A phenylalanine juts from one helix of the TipAS antibiotic-recognition domain-containing protein from Bacillales, offering an aromatic ring amid a largely helical site. This protein was the target, and the binder was a 115-residue nanobody. Nothing here was measured: every structure and every statement about binding is a prediction.

Target sequence: MHIFNHSSVLPLKEQYANEARLIYGETDAYKVYNETMENLSADEKEKRFSDIEEIYKQIASCIDQDPSSDEVQRLIEEWKENLMHFMTCDEELLACIAHTYKFDARFKSYFNQYGNEGLADFLYSAIMQNINR

Starting nanobody: QVQLQESGGGLVQAGGSLRLSCAASGSISRYSVMTWYRQAPGKQREWVATMIGNVYKIYASSVEGRFTLSRDNAKNTVYLQMNSLKPEDTAVYYCNLAQGVKEYWGQGTQVTVSS

Numbering runs sequentially along each chain, not by an antibody scheme. In the starting model, binder T35, W47, T50 and I58 surrounded that ring, target F103. In CDR1, binder S29 hydrogen-bonded to target E92, Y31 lay against target E92, L93 and C96, and V33 met target H99. In CDR2, binder I52 and Y56 rested on target T100, and in CDR3, V101 reached target E91, I131 and N132.

Each design changed the best binder so far, called the reference, and was compared with it.

## Design 1

Changing Y to V at position 31 gave a predicted loss. The CDR1 tyrosine had covered target E92, L93 and C96, whereas valine met only target E91, in a different pose. The short side chain probably could not span the original patch.

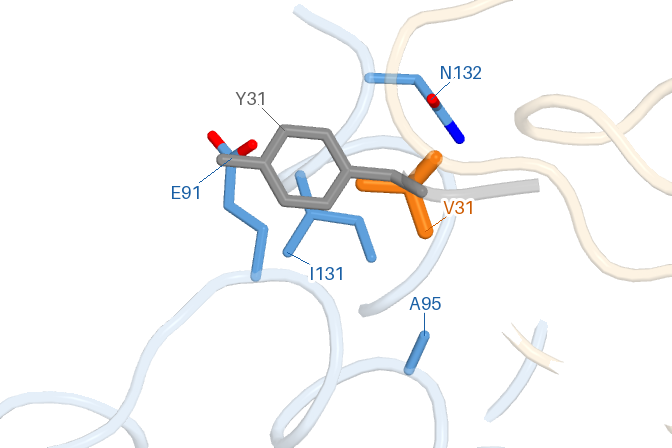
Y to V at position 31 near target E91, A95, I131 and N132, with the old binder laid onto the new pose (old side chain gray, new orange, target residues blue). Only one of the repeated predictions is pictured each time, with dashes for its possible hydrogen bonds; the discussion ignores those that don't recur across predictions.

## Design 2

With S to L at position 29, predicted affinity was essentially unchanged. A hydrogen bond to target E92 became packing against the same residue, while binder V33 picked up target C96 and binder I52 picked up target H99. The added packing may have offset the lost bond. The starting nanobody remained the reference.

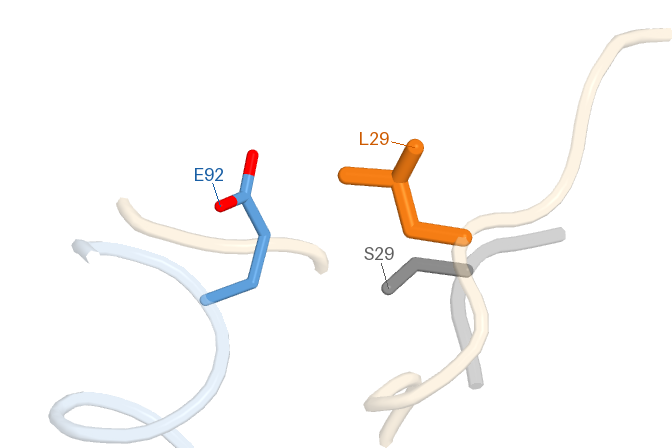
S to L at position 29, beside target E92.

## Design 3

Y to I at position 31 ranked far lower. No reliable pose emerged to replace the tyrosine's fit against target E92, L93 and C96. Like valine, isoleucine branches close to the backbone, so hydrophobicity without the right shape seemed insufficient here.

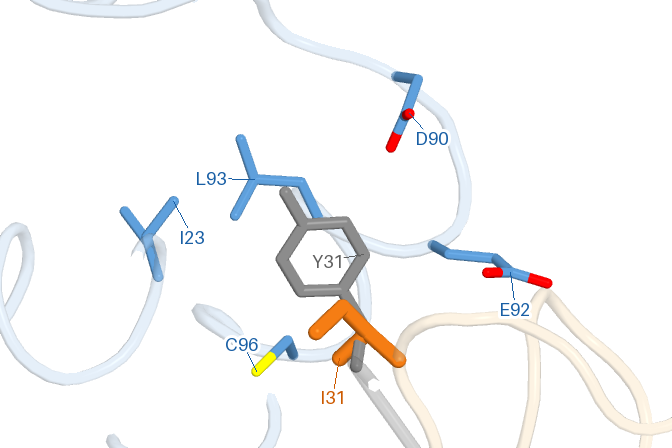
Y to I at position 31, laid onto the earlier pose near target I23, E92, L93 and C96.

## Design 4

V to Q at position 101 caused a large predicted loss. The CDR3 valine had nestled against target E91, I131 and N132, but the glutamine design could not be placed with confidence. A longer, polar side chain may have been a poor match for target I131.

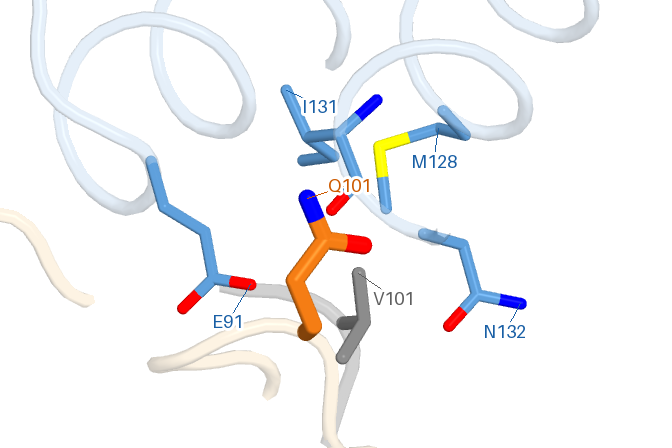
V to Q at position 101, laid onto the earlier pose near target E91, M128, I131 and N132.

## Design 5

Together, Y to H at position 31 and I to H at position 52 made a much poorer predicted binder. Its pose was uncertain. Polar imidazoles replaced side chains that had packed around target L93 and T100, but the effects of the two could not be separated.

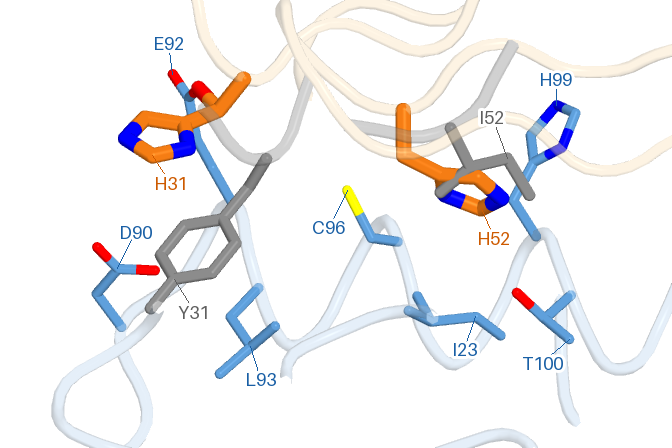
Y to H at position 31 and I to H at position 52, with target E92, L93, C96, H99 and T100.

## Design 6

Predicted affinity decreased sharply with I to N at position 52 plus V to M at position 101. The model gave no dependable arrangement. Asparagine brought polarity to the contact with target T100, and methionine added length near target I131; either or both could have been responsible.

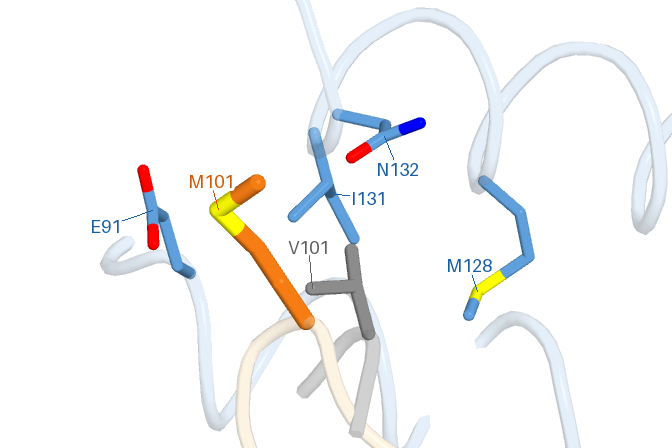
V to M at position 101, with target E91, M128, I131 and N132.

## Design 7

V to R at position 33 ranked much lower. Valine had sat against target H99, and the arginine design found no convincing pose. A long, charged side chain was probably hard to accommodate between the two proteins.

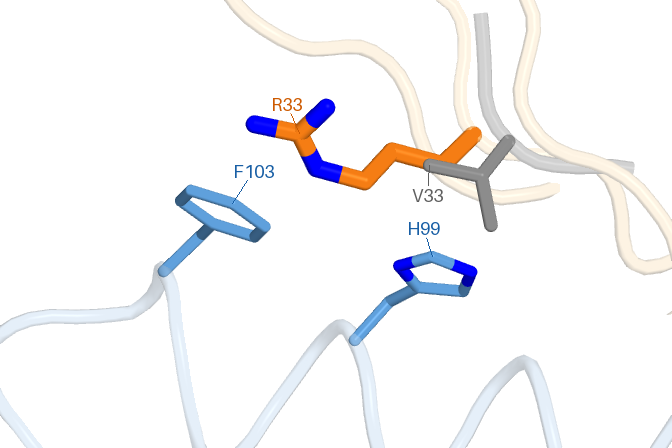
V to R at position 33, near target H99 and F103.

## Design 8

Y to F at position 56 decreased predicted affinity. The CDR2 tyrosine had packed on target T100 and hydrogen-bonded to target D104 and R106. Phenylalanine lost those interactions and leaned on target I23 and D104 instead, suggesting that the hydroxyl helped anchor the ring.

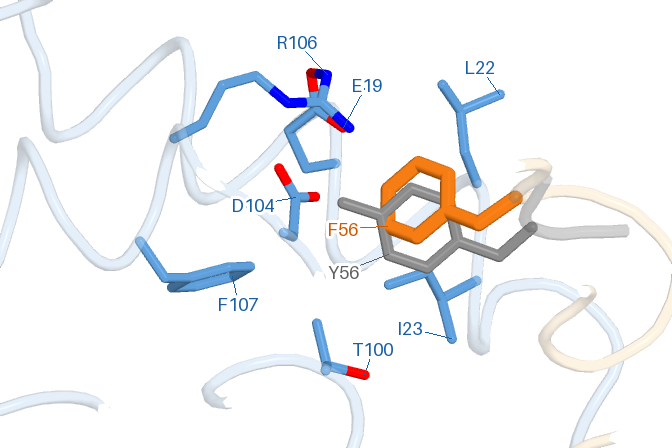
Y to F at position 56, among target L22, I23, T100, D104 and R106.

## Design 9

G to N at position 100 produced a large predicted loss. This CDR3 glycine had only grazed target E91, E92, A95, M128 and I131, and with asparagine the placement became unreliable. There may have been no room for a side chain, or the loop may have needed glycine's backbone freedom.

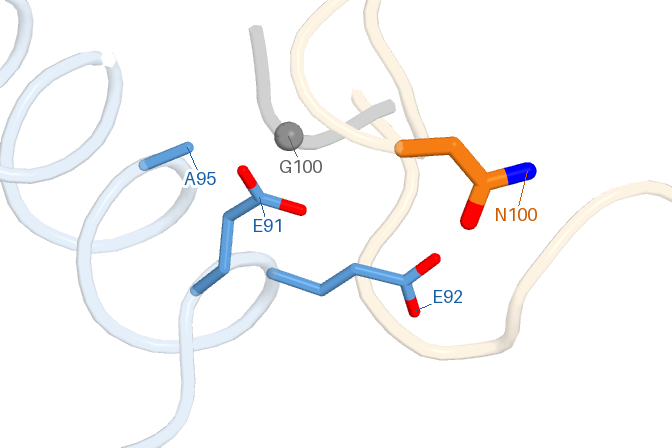
G to N at position 100, laid onto the earlier pose near target E91, E92 and A95.

## Design 10

N to E at position 54 increased predicted affinity. Neither residue held a consistent contact with the target from this CDR2 position, so direct contacts did not explain the result. This design became the reference.

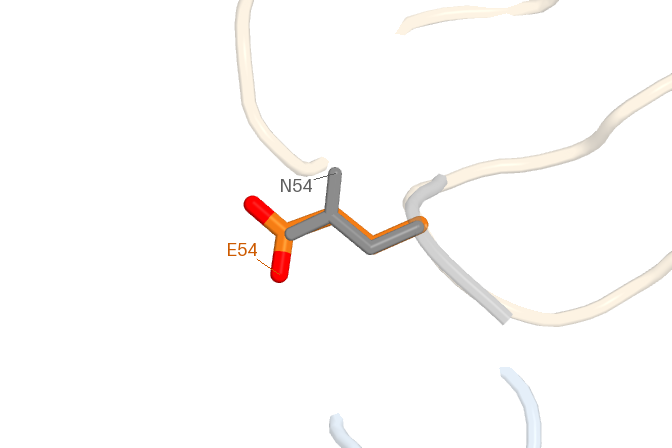
N to E at position 54, with no target residue close enough to be drawn.

## Design 11

V to L at position 55 ranked lower. Valine had packed against target L22, which leucine only brushed. Next door, binder Y56 gained a hydrogen bond to target R106 but left target T100. In this background, CDR2 seemed to sit less snugly, and the change was dropped.

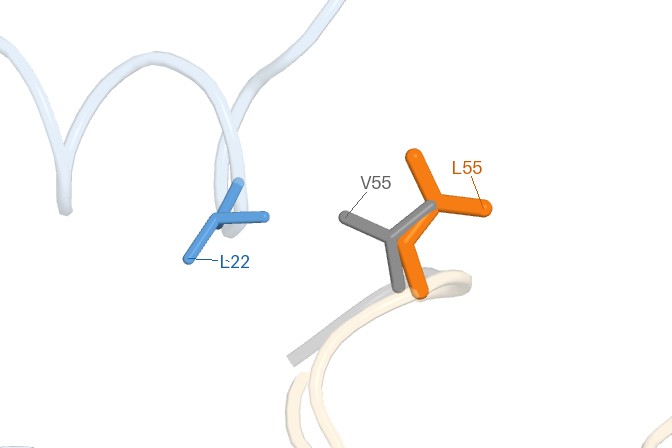
V to L at position 55, beside target L22.

## Design 12

V to S at position 33 yielded a poorer predicted binder. In the reference, valine touched both target C96 and H99; serine kept only H99. Binder T35 also lost target F103 and binder Y56 lost target T100, despite new contacts from Y56 to target R106 and from V101 to target M128. The smaller, polar side chain probably left the middle of the interface underfilled.

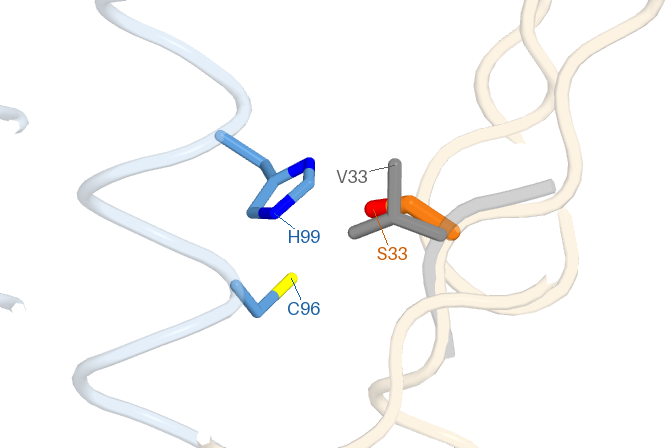
V to S at position 33, with target C96 and H99.

## Design 13

R to S at position 30, combined with Y to M at position 31, gave a predicted gain. Arginine had just skimmed target T27, and serine made no lasting contact. Methionine kept the reference tyrosine's packing on target I23, E92 and L93, though not C96. Binder V101 also gained packing and a backbone hydrogen bond with target E91.

A long, flexible side chain may have reached this patch where valine and isoleucine could not, but neither change was tested alone. Both were carried into the new reference.

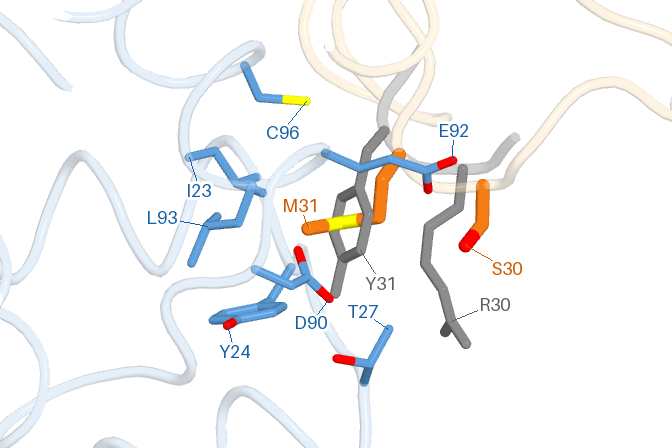
R to S at position 30 and Y to M at position 31, with target I23, Y24, T27, E92, L93 and C96.

## Design 14

The pairing of V to L at position 33 with V to R at position 101 ranked far lower. Leucine added target A95 to the contacts with C96 and H99. Arginine kept the backbone bond to target E91 and formed a salt bridge with it, but gave up target I131 and N132. Losing that packing may have outweighed the charge pairing, although crowding by leucine was also possible.

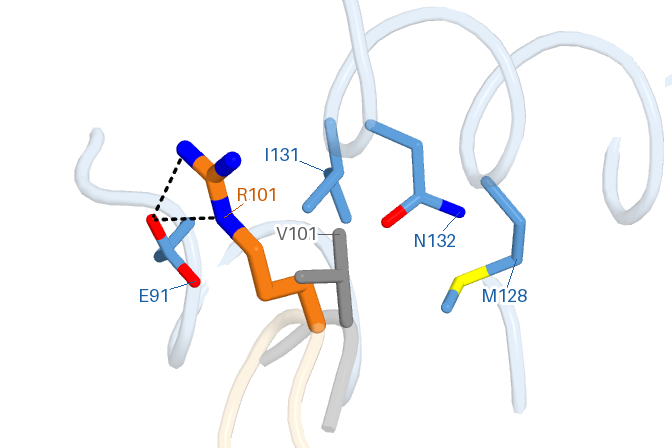
V to R at position 101, with target E91, M128, I131 and N132.

## Design 15

Predicted affinity decreased with I to L at position 52. Isoleucine had lain across target C96, H99 and T100, and leucine no longer touched T100. As the two are isomers, the position of the branch probably mattered.

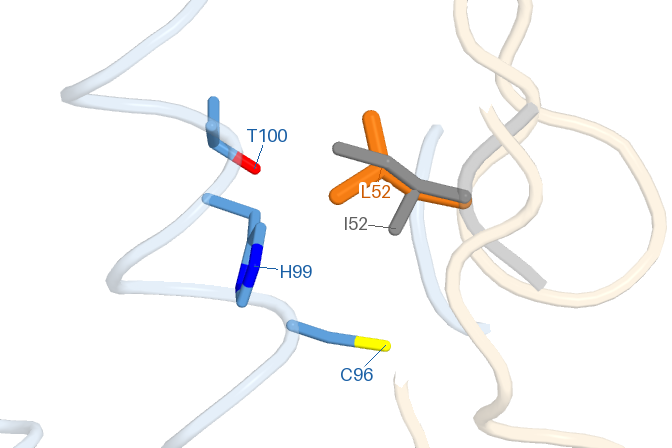
I to L at position 52, against target C96, H99 and T100.

## Design 16

Y to Q at position 56 brought a predicted loss. Glutamine retained the packing on target L22 and the hydrogen bond to target D104, but exchanged packing on target T100 for a hydrogen bond. Taken with the phenylalanine result, this suggested that the site favored both a ring and a polar tip.

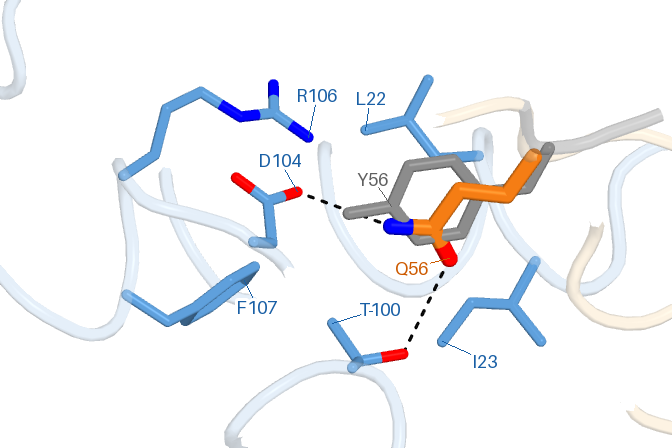
Y to Q at position 56, among target L22, I23, T100, D104 and R106.

## Design 17

V to L at position 55, now alongside S30 and M31, gave a better predicted binder. Valine had only brushed target L22 and G25, while leucine packed against both. Backbone-to-backbone hydrogen bonds appeared from binder L55 and Y56 to target L22, and from binder E54 to target I23. Binder I52 also reached target I23.

The same change had ranked lower in design 11, so the altered CDR1 may have allowed CDR2 to settle differently. This design became the reference.

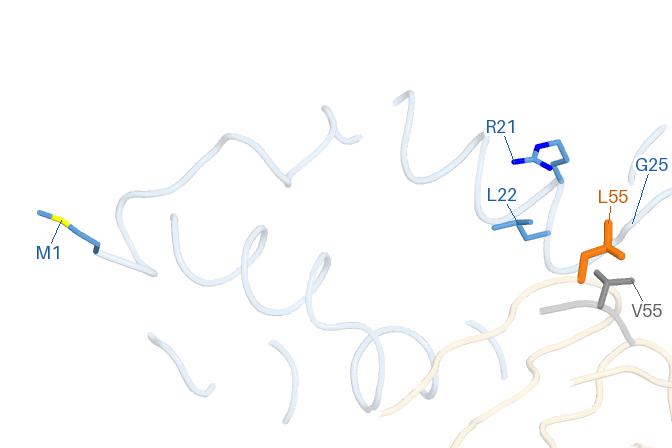
V to L at position 55, near target M1, R21, L22 and G25.

## Design 18

G to D at position 53 sharply decreased predicted affinity. Glycine had made light contact with target I23 and C96. Aspartate formed a salt bridge with target R21, and binder Y56 reached target F4, but binder I52 lost target I23 and C96, and binder E54 lost its backbone bond to target I23. The new side chain apparently displaced CDR2 from its close fit.

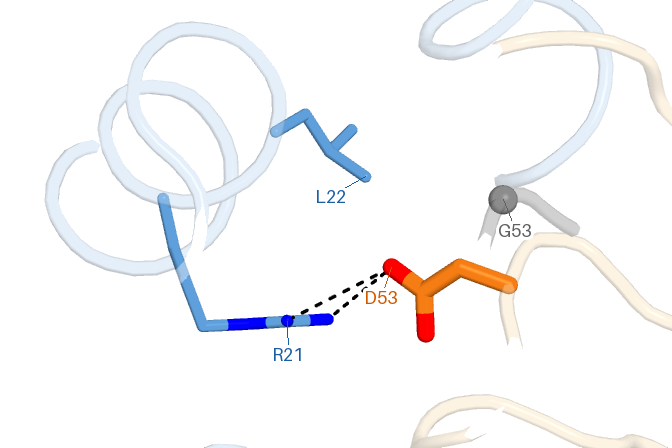
G to D at position 53, near target R21 and L22, with the old binder laid onto the new pose.

## What the predictions favored

Design 17 was the best overall, ranking far higher than the start with a confidently modelled interface. It carried R to S at position 30, Y to M at 31, N to E at 54 and V to L at 55.

Final nanobody: QVQLQESGGGLVQAGGSLRLSCAASGSISSMSVMTWYRQAPGKQREWVATMIGELYKIYASSVEGRFTLSRDNAKNTVYLQMNSLKPEDTAVYYCNLAQGVKEYWGQGTQVTVSS

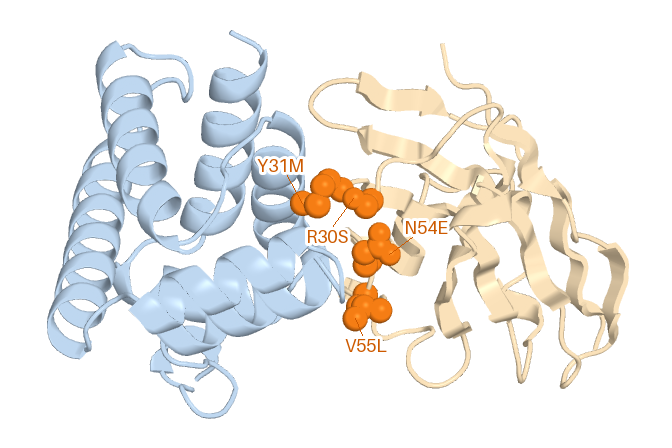
The final complex, with the target pale blue, the binder pale orange and side chains that differ from the start as orange spheres.

The predictions favored a closely fitted hydrophobic core: binder V33 and I52 over target C96 and H99, and valine at 101 against target I131 and N132. Binder W47, T50 and I58 stayed on target F103, though they were never varied. Position 31 suited a long side chain reaching target I23 and L93, either tyrosine or methionine paired with S30. Position 56 favored tyrosine, with its ring on target T100 and a hydrogen bond to target D104. Binder E54, L55 and Y56 paired their backbone with target L22 and I23, with leucine helping only after CDR1 had changed. Position 29 accepted serine or leucine.

The models argued against replacing the glycines at 53 and 100, against short branched residues at 31, and against polar or charged residues at 33 and 101. Both designs that added a salt bridge while giving up packing ranked far lower.